Reading a nanobody interface, one step at a time

The target is an IrrE N-terminal-like domain-containing protein from Actinomycetes, possibly a single domain of it: MSSPLLKLPVNTIRQNANEMAREILDEFWPERFLPVDPVQIARDMGVEVFSAELGNDVFGLIYGTPGGAEIYIDRDQPPNRYRFSVAHELGHYVEHSERPGPAAEMDYVDRRSDEDRGSPEEVYANQFAGALLMPEKELRAERARGLNDVQLARLFGVSLSALQYRLQLLGA

The starting nanobody is: QVQLVESGGGLVQAGGSLRLSCAASGSTENAKLRGWYRQAPGKQRELVAAILIYDIPVYADSVKGRFTLSRDNAKNTVYLQMNSLKPEDTAVYYCNVKLSAEYWGQGTQVTVSS

The site lies mostly on the target's strands, which present Phe50, Leu61, Tyr63, Tyr72 and Val109 alongside the charged Glu70, Asp107 and Arg111. Numbering runs sequentially along each chain, not by an antibody scheme. All structures and binding outcomes here come from computation, not measurement. Each step alters the template, meaning the best design so far.

We begin with I53L, I56G and K98A. In the binder's CDR2, Ile53 rests on target Leu61, Tyr63, Asp107 and Val109, and Ile56 on target Val58, Leu61 and Val109. CDR3's Lys98 forms a salt bridge with target Glu70. Do these substitutions undermine the template? Yes, predicted binding falls sharply. No reliable pose emerges, though removing both a hydrophobic side chain and a charge pair is plausibly costly.

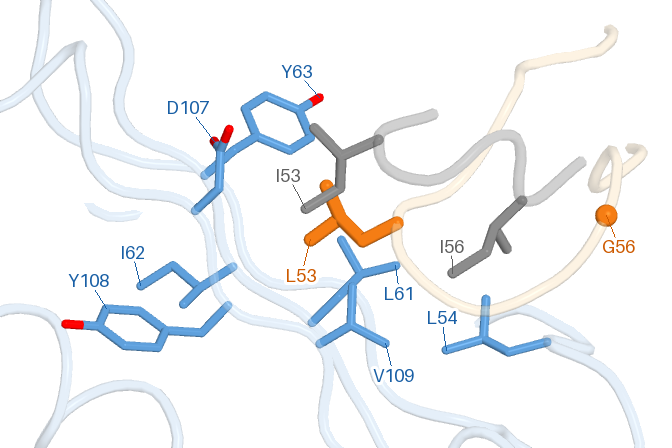
I53L and I56G overlaid on the earlier pose near target Leu61, Tyr63 and Val109, with old side chains gray, new ones orange and target residues blue. Dashes in these pictures mark polar contacts in a single prediction; the text counts only contacts that most of the models share.

Next come L52I, Y54L and I56A, all in CDR2. Binder Leu52 touches target Leu61 and Tyr72, while Tyr54 and Ile56 share target Val109. Is this a gain-of-binding variant? No, it is predicted to lose heavily. Its placement is uncertain; perhaps the smaller side chains leave the hydrophobic patch underfilled.

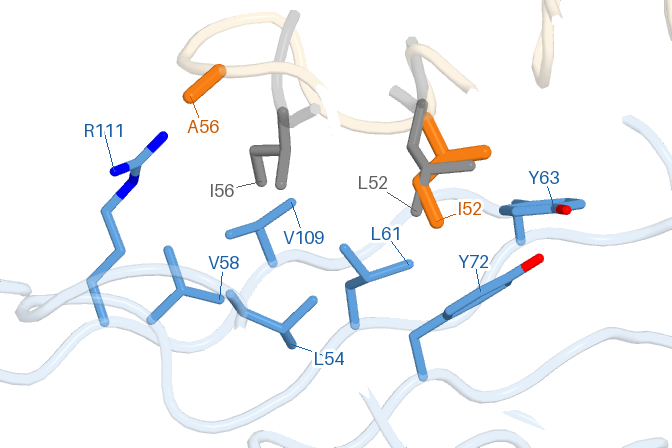
L52I and I56A overlaid on the earlier pose near target Val58, Leu61 and Tyr72.

I53Y and P57F introduce rings where binder Ile53 lies against target Leu61 and Tyr63, and Pro57 grazes target Glu53. Do they improve or worsen binding? They worsen it greatly in the model, leaving no dependable pose. Tyrosine may fit poorly in isoleucine's place, but phenylalanine could equally be responsible.

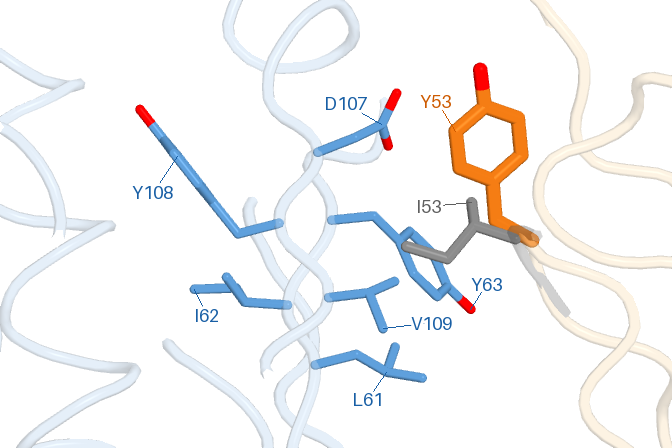
I53Y beside target Leu61, Tyr63 and Val109.

Consider K32H, Y54T and I56M. CDR1's Lys32 leans on target Tyr63, pairs with Asp107 and hydrogen-bonds to the Ala104 backbone; binder Tyr54 and Ile56 cover target Val109. Any binding benefit? None; together they are a large predicted liability. The pose is unresolved, though histidine probably lacks lysine's reach and steady charge.

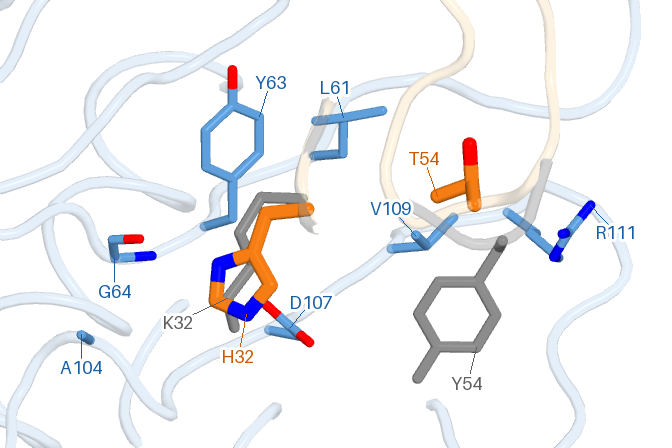
K32H and Y54T overlaid on the earlier pose near target Tyr63, Asp107 and Val109.

Now take P57I and V58Y in CDR2. Binder Pro57 skims target Glu53, and binder Val58 contacts target Ala52 and Tyr72. Does the pair undermine what the template does well? No, the prediction builds on it, and both substitutions carry forward. Tyr58 adds target Phe50, and framework Leu47 now meets target Phe50 and Tyr72, although two packing contacts elsewhere lapse. Ile57 hardly touches the target, so the larger aromatic surface is the likelier, though unisolated, cause.

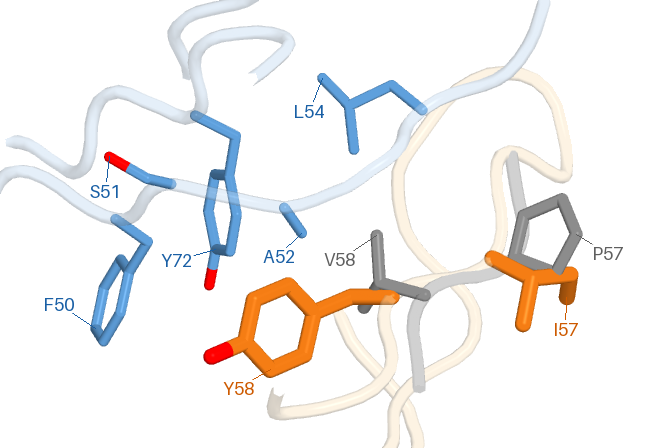
V58Y and P57I beside target Phe50, Ala52 and Tyr72.

Y54N and A101V replace binder Tyr54, on target Val109, and CDR3's Ala101, which brushes target Pro66. Should we count this as a gain? No, computed binding drops steeply. Without a trustworthy pose, contacts cannot say which substitution matters.

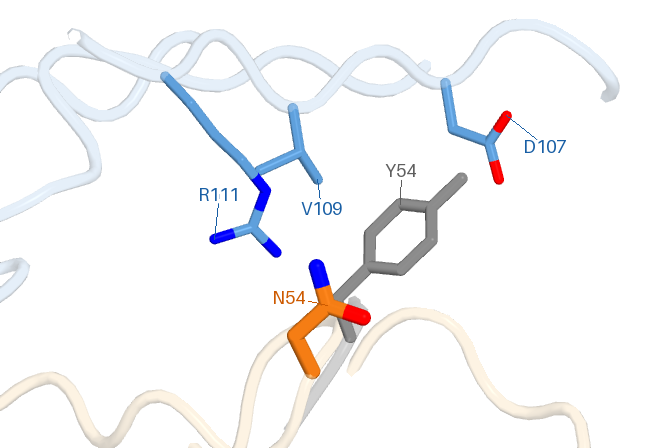
Y54N beside target Asp107, Val109 and Arg111.

Take I53L, Y58H and S100W. Binder Ile53 sits on target Leu61 and Tyr63, Tyr58 on target Phe50, Ala52 and Tyr72, and CDR3's Ser100 just reaches target Pro66. Is binding improved or worsened? Much worsened, by prediction, with no settled pose. The smaller, more polar histidine may cover the target's rings poorly, but it is only one of three suspects.

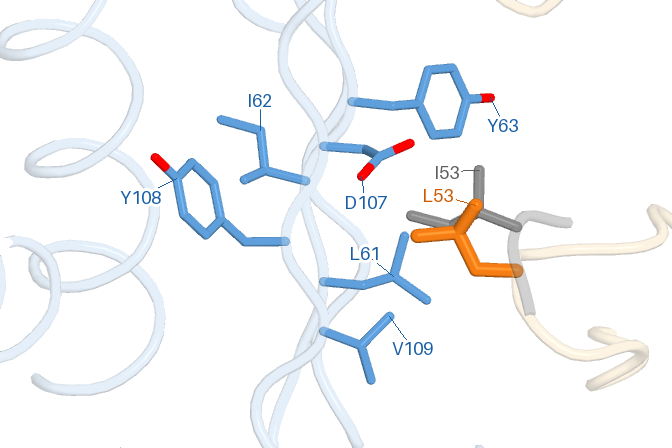
I53L overlaid on the earlier pose near target Leu61, Tyr63 and Val109.

L52V and I56F alter binder Leu52, now on target Tyr72, and Ile56, on target Leu54, Val58, Leu61 and Val109. Is there any benefit? Yes, a predicted benefit, and this becomes the template. Val52 touches both target Tyr63 and Tyr72, while Phe56 keeps the same partners except Val109. Binder Lys32 loses its salt bridge to target Asp107, and Tyr58 its contact with target Ala52. A closer hydrophobic fit may outweigh those losses.

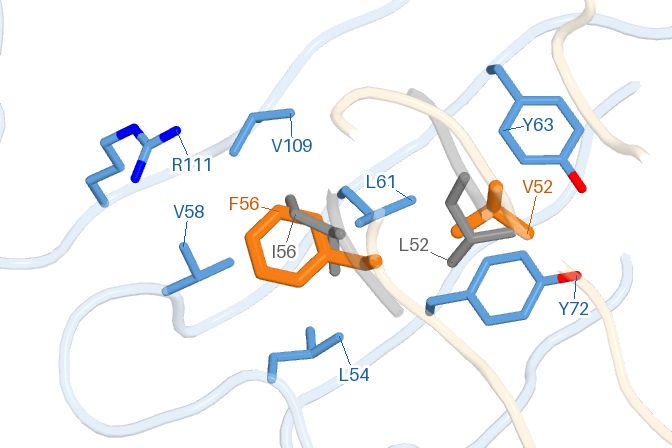
I56F and L52V beside target Leu54, Val58, Leu61, Tyr63 and Tyr72.

N30G in CDR1 and L99A in CDR3 change residues with no lasting target contact. Do they undermine the template? No, the variant keeps pace in the model, and the template stays. Gly30 remains free and Ala99 only grazes target Pro66 and Ala104, so both are probably peripheral. Binder Lys32 regains its bridge to target Asp107 and Lys98 reaches target Thr65, without evident advantage.

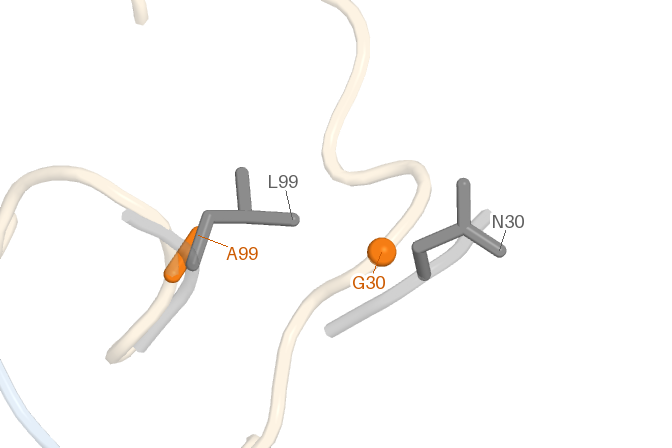
L99A and N30G, with no target residue close enough to draw.

Next are K32I, L33S and F56I. Binder Lys32 touches target Tyr63 and hydrogen-bonds to the Ala104 and Met106 backbone. Neighboring Leu33 skims target Tyr63, Glu70 and Tyr72, and Phe56 covers target Leu54, Val58 and Leu61. Does this variant gain binding? No, the predicted loss is large. Ile32 keeps Tyr63 but loses the hydrogen bonds, Ser33 only brushes Tyr63, and Ile56 holds Leu61 alone. These losses apparently outweigh new contacts elsewhere, including a hydrogen bond from binder Tyr54 to target Asp107.

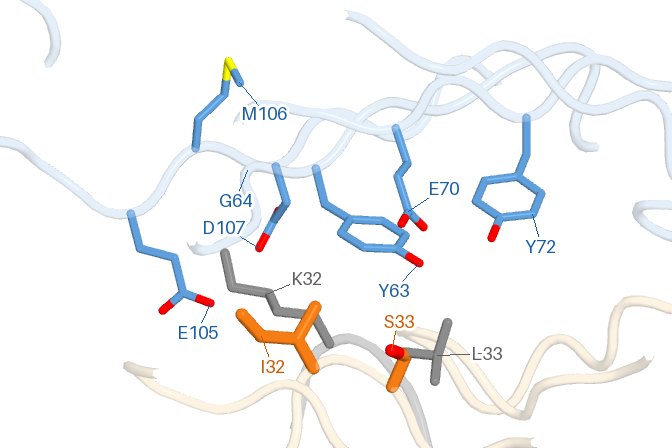
K32I and L33S beside target Tyr63, Met106 and Asp107.

Y58L and E102V replace binder Tyr58, against target Phe50, Ser51 and Tyr72, and CDR3's Glu102, barely at target Pro66. Will binding improve or worsen? It is expected to worsen badly. No clear pose results, but Tyr58 had much more contact to lose, suggesting that leucine cannot stand in for its ring.

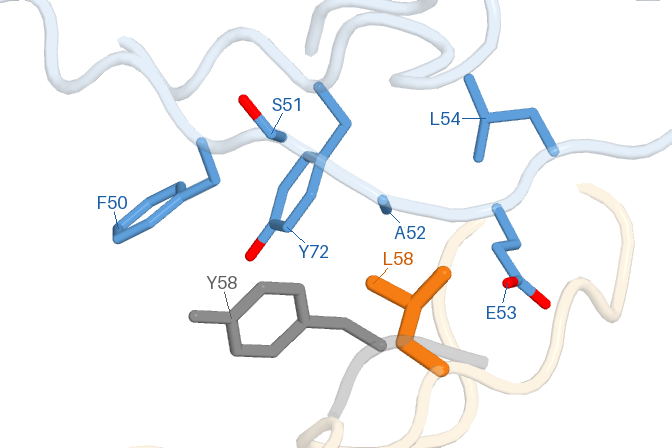
Y58L beside target Phe50, Ser51 and Tyr72.

F56Y, Y58Q and S100L alter binder Phe56 on the target's Leu61 patch, Tyr58 on target Phe50 and Tyr72, and Ser100 at the fringe of target Pro66 and Ala104. Any benefit here? None; the model finds a severe liability and no firm placement. Added polarity at two hydrophobic contacts is a plausible cause.

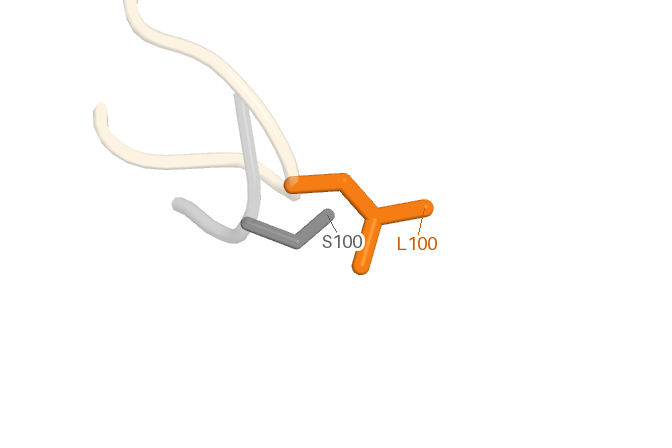
S100L overlaid on the earlier pose, with no target residue close enough to draw.

K32L and I53L change two binder residues on target Tyr63, the lysine also bonding to target backbone and the isoleucine touching target Leu61 and Asp107. Does this undermine the template? Yes, strongly, in the prediction. The pose is undetermined, but leucine's side chain cannot donate hydrogen bonds as lysine's does, which may contribute.

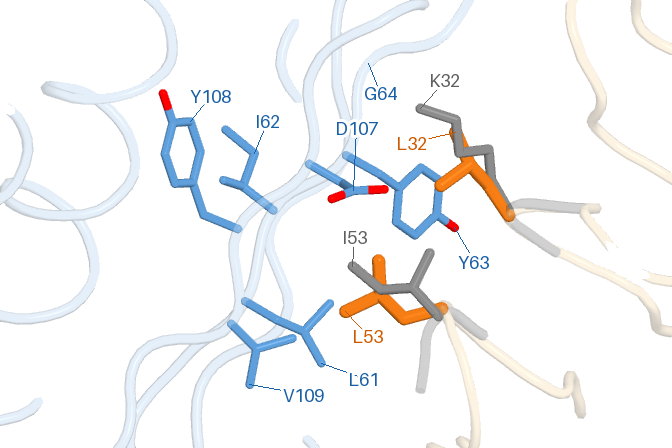
I53L and K32L overlaid on the earlier pose near target Leu61, Tyr63 and Asp107.

Consider N30G, L33S and Y54E. Binder Asn30 has no steady partner, Leu33 skims target Tyr63, Glu70 and Tyr72, and Tyr54 rests on target Val109. Is this a gain-of-binding variant? Yes, it gains in the model, and all three enter the template. Glu54 keeps Val109 and adds a salt bridge to target Arg111, Ser33 settles against Tyr63, and Gly30 stays free. Binder Lys98 also reaches target Thr65. The new charge pair is an attractive explanation, though it is not tested alone.

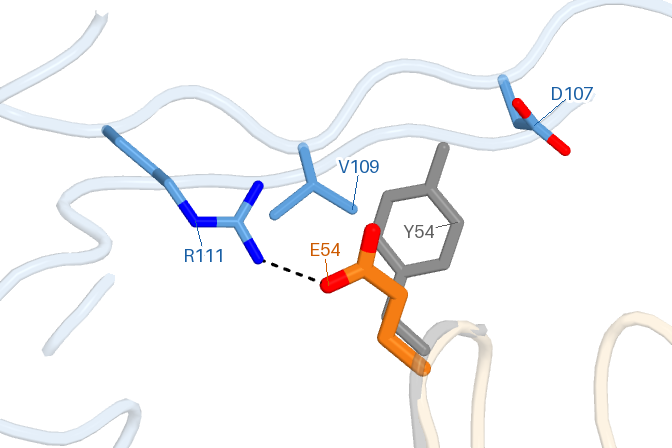
Y54E beside target Asp107, Val109 and Arg111.

S33H, F56N and K98D replace binder Ser33 on target Tyr63, Phe56 on target Leu54, Val58 and Leu61, and Lys98 on target Thr65 and Glu70. Better binding or worse? Far worse, as computed. The pose shifts: His33 hydrogen-bonds to target Tyr72, but Asn56 retains only Leu54, Asp98 disengages, and binder Val52 and Ile53 leave Tyr63. Asparagine probably suits the greasy patch poorly, and aspartate may be repelled by Glu70.

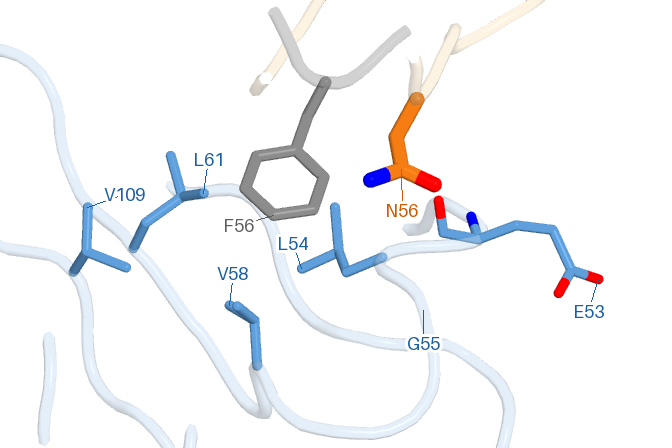
F56N beside target Leu54, Val58 and Leu61.

I53L and F56I keep both sites hydrophobic. Binder Ile53 touches target Leu61, Tyr63, Asp107 and Val109, and Phe56 spans target Leu54, Val58 and Leu61. Is any benefit predicted? None; the pair is a liability, though a milder one. Leu53 loses Val109 and Ile56 keeps only Leu61, suggesting that shape matters as well as hydrophobicity.

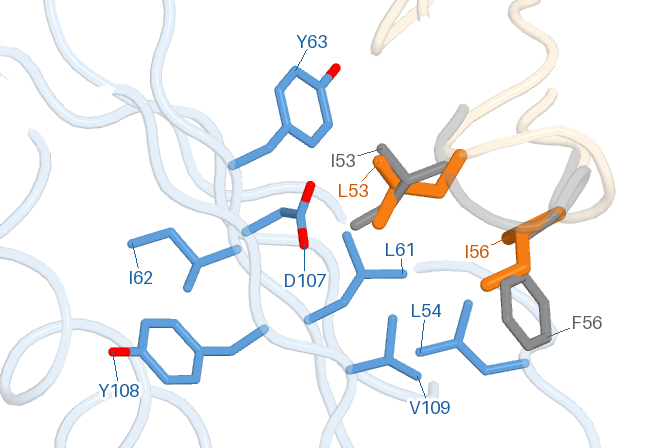
I53L and F56I beside target Leu54, Leu61, Tyr63 and Val109.

I53F and K98G act on binder Ile53, between target Leu61, Tyr63, Asp107 and Val109, and on Lys98, paired with target Glu70. Do they undermine the template? Yes, modelled binding is much weaker. Phe53 keeps those partners, but Gly98 has none, binder Glu54 loses target Val109 and Arg111, and binder Glu102 approaches the like-charged Glu70. Losing two salt bridges probably matters.

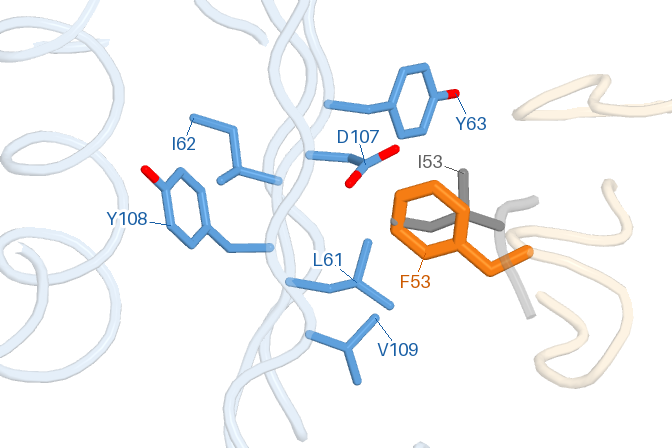
I53F beside target Leu61, Tyr63, Asp107 and Val109.

Now S33T, F56Y and L99S alter binder Ser33 on target Tyr63, Phe56 on the target's Leu61 patch, and Leu99, lightly at target Pro66. Should this count as a gain? No, it is predicted to lose a great deal. Thr33 adds a hydrogen bond to Tyr63, while Tyr56 and Ser99 keep the same partners. Yet binder Ile53 leaves target Asp107 and Val109, and Glu54 also leaves Val109, so the added bulk may unseat neighboring residues.

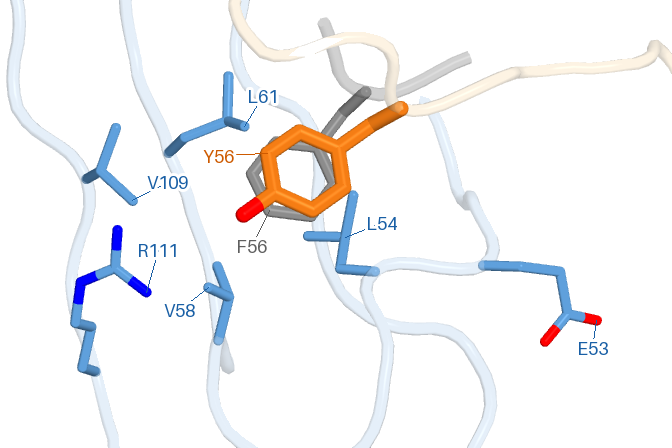
F56Y beside target Leu54, Val58, Leu61 and Val109.

The best design carries N30G, L33S, L52V, Y54E, I56F, P57I and V58Y. It is predicted to bind far better than the start, with a confidently modelled interface: QVQLVESGGGLVQAGGSLRLSCAASGSTEGAKSRGWYRQAPGKQRELVAAIVIEDFIYYADSVKGRFTLSRDNAKNTVYLQMNSLKPEDTAVYYCNVKLSAEYWGQGTQVTVSS

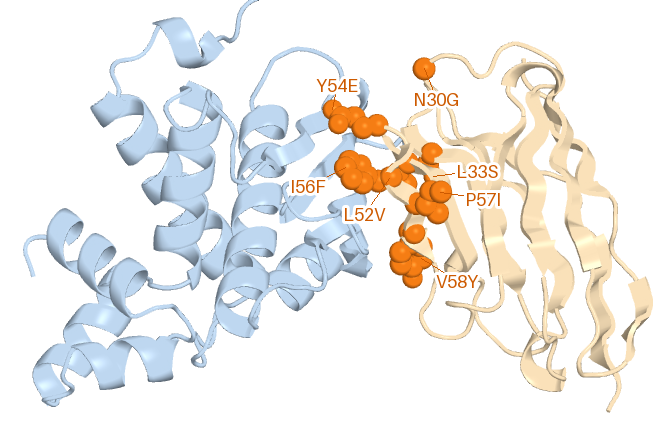
The whole final complex, with the target pale blue, the binder pale orange and side chains that differ from the start as orange spheres.

So what does this target want? The predictions favor a hydrophobic CDR2: compact Val52 and Ile53 over target Leu61 and Tyr63, Phe56 over target Leu54, Val58 and Leu61, and aromatic Tyr58 against target Phe50 and Tyr72, with framework Leu47 also on Phe50. Around this core they favor a small Ser33 and complementary charges: binder Glu54 with target Arg111, Lys98 with target Glu70, and framework Asp61 with target Arg75. Binder Lys32 supplies a hydrogen bond to target backbone, while position 30 appears tolerant.

They disfavor replacing binder Lys32, Ile53, Tyr58 or Lys98, and making Phe56 smaller or more polar. Because every step changes several residues, these preferences are inferred from combinations.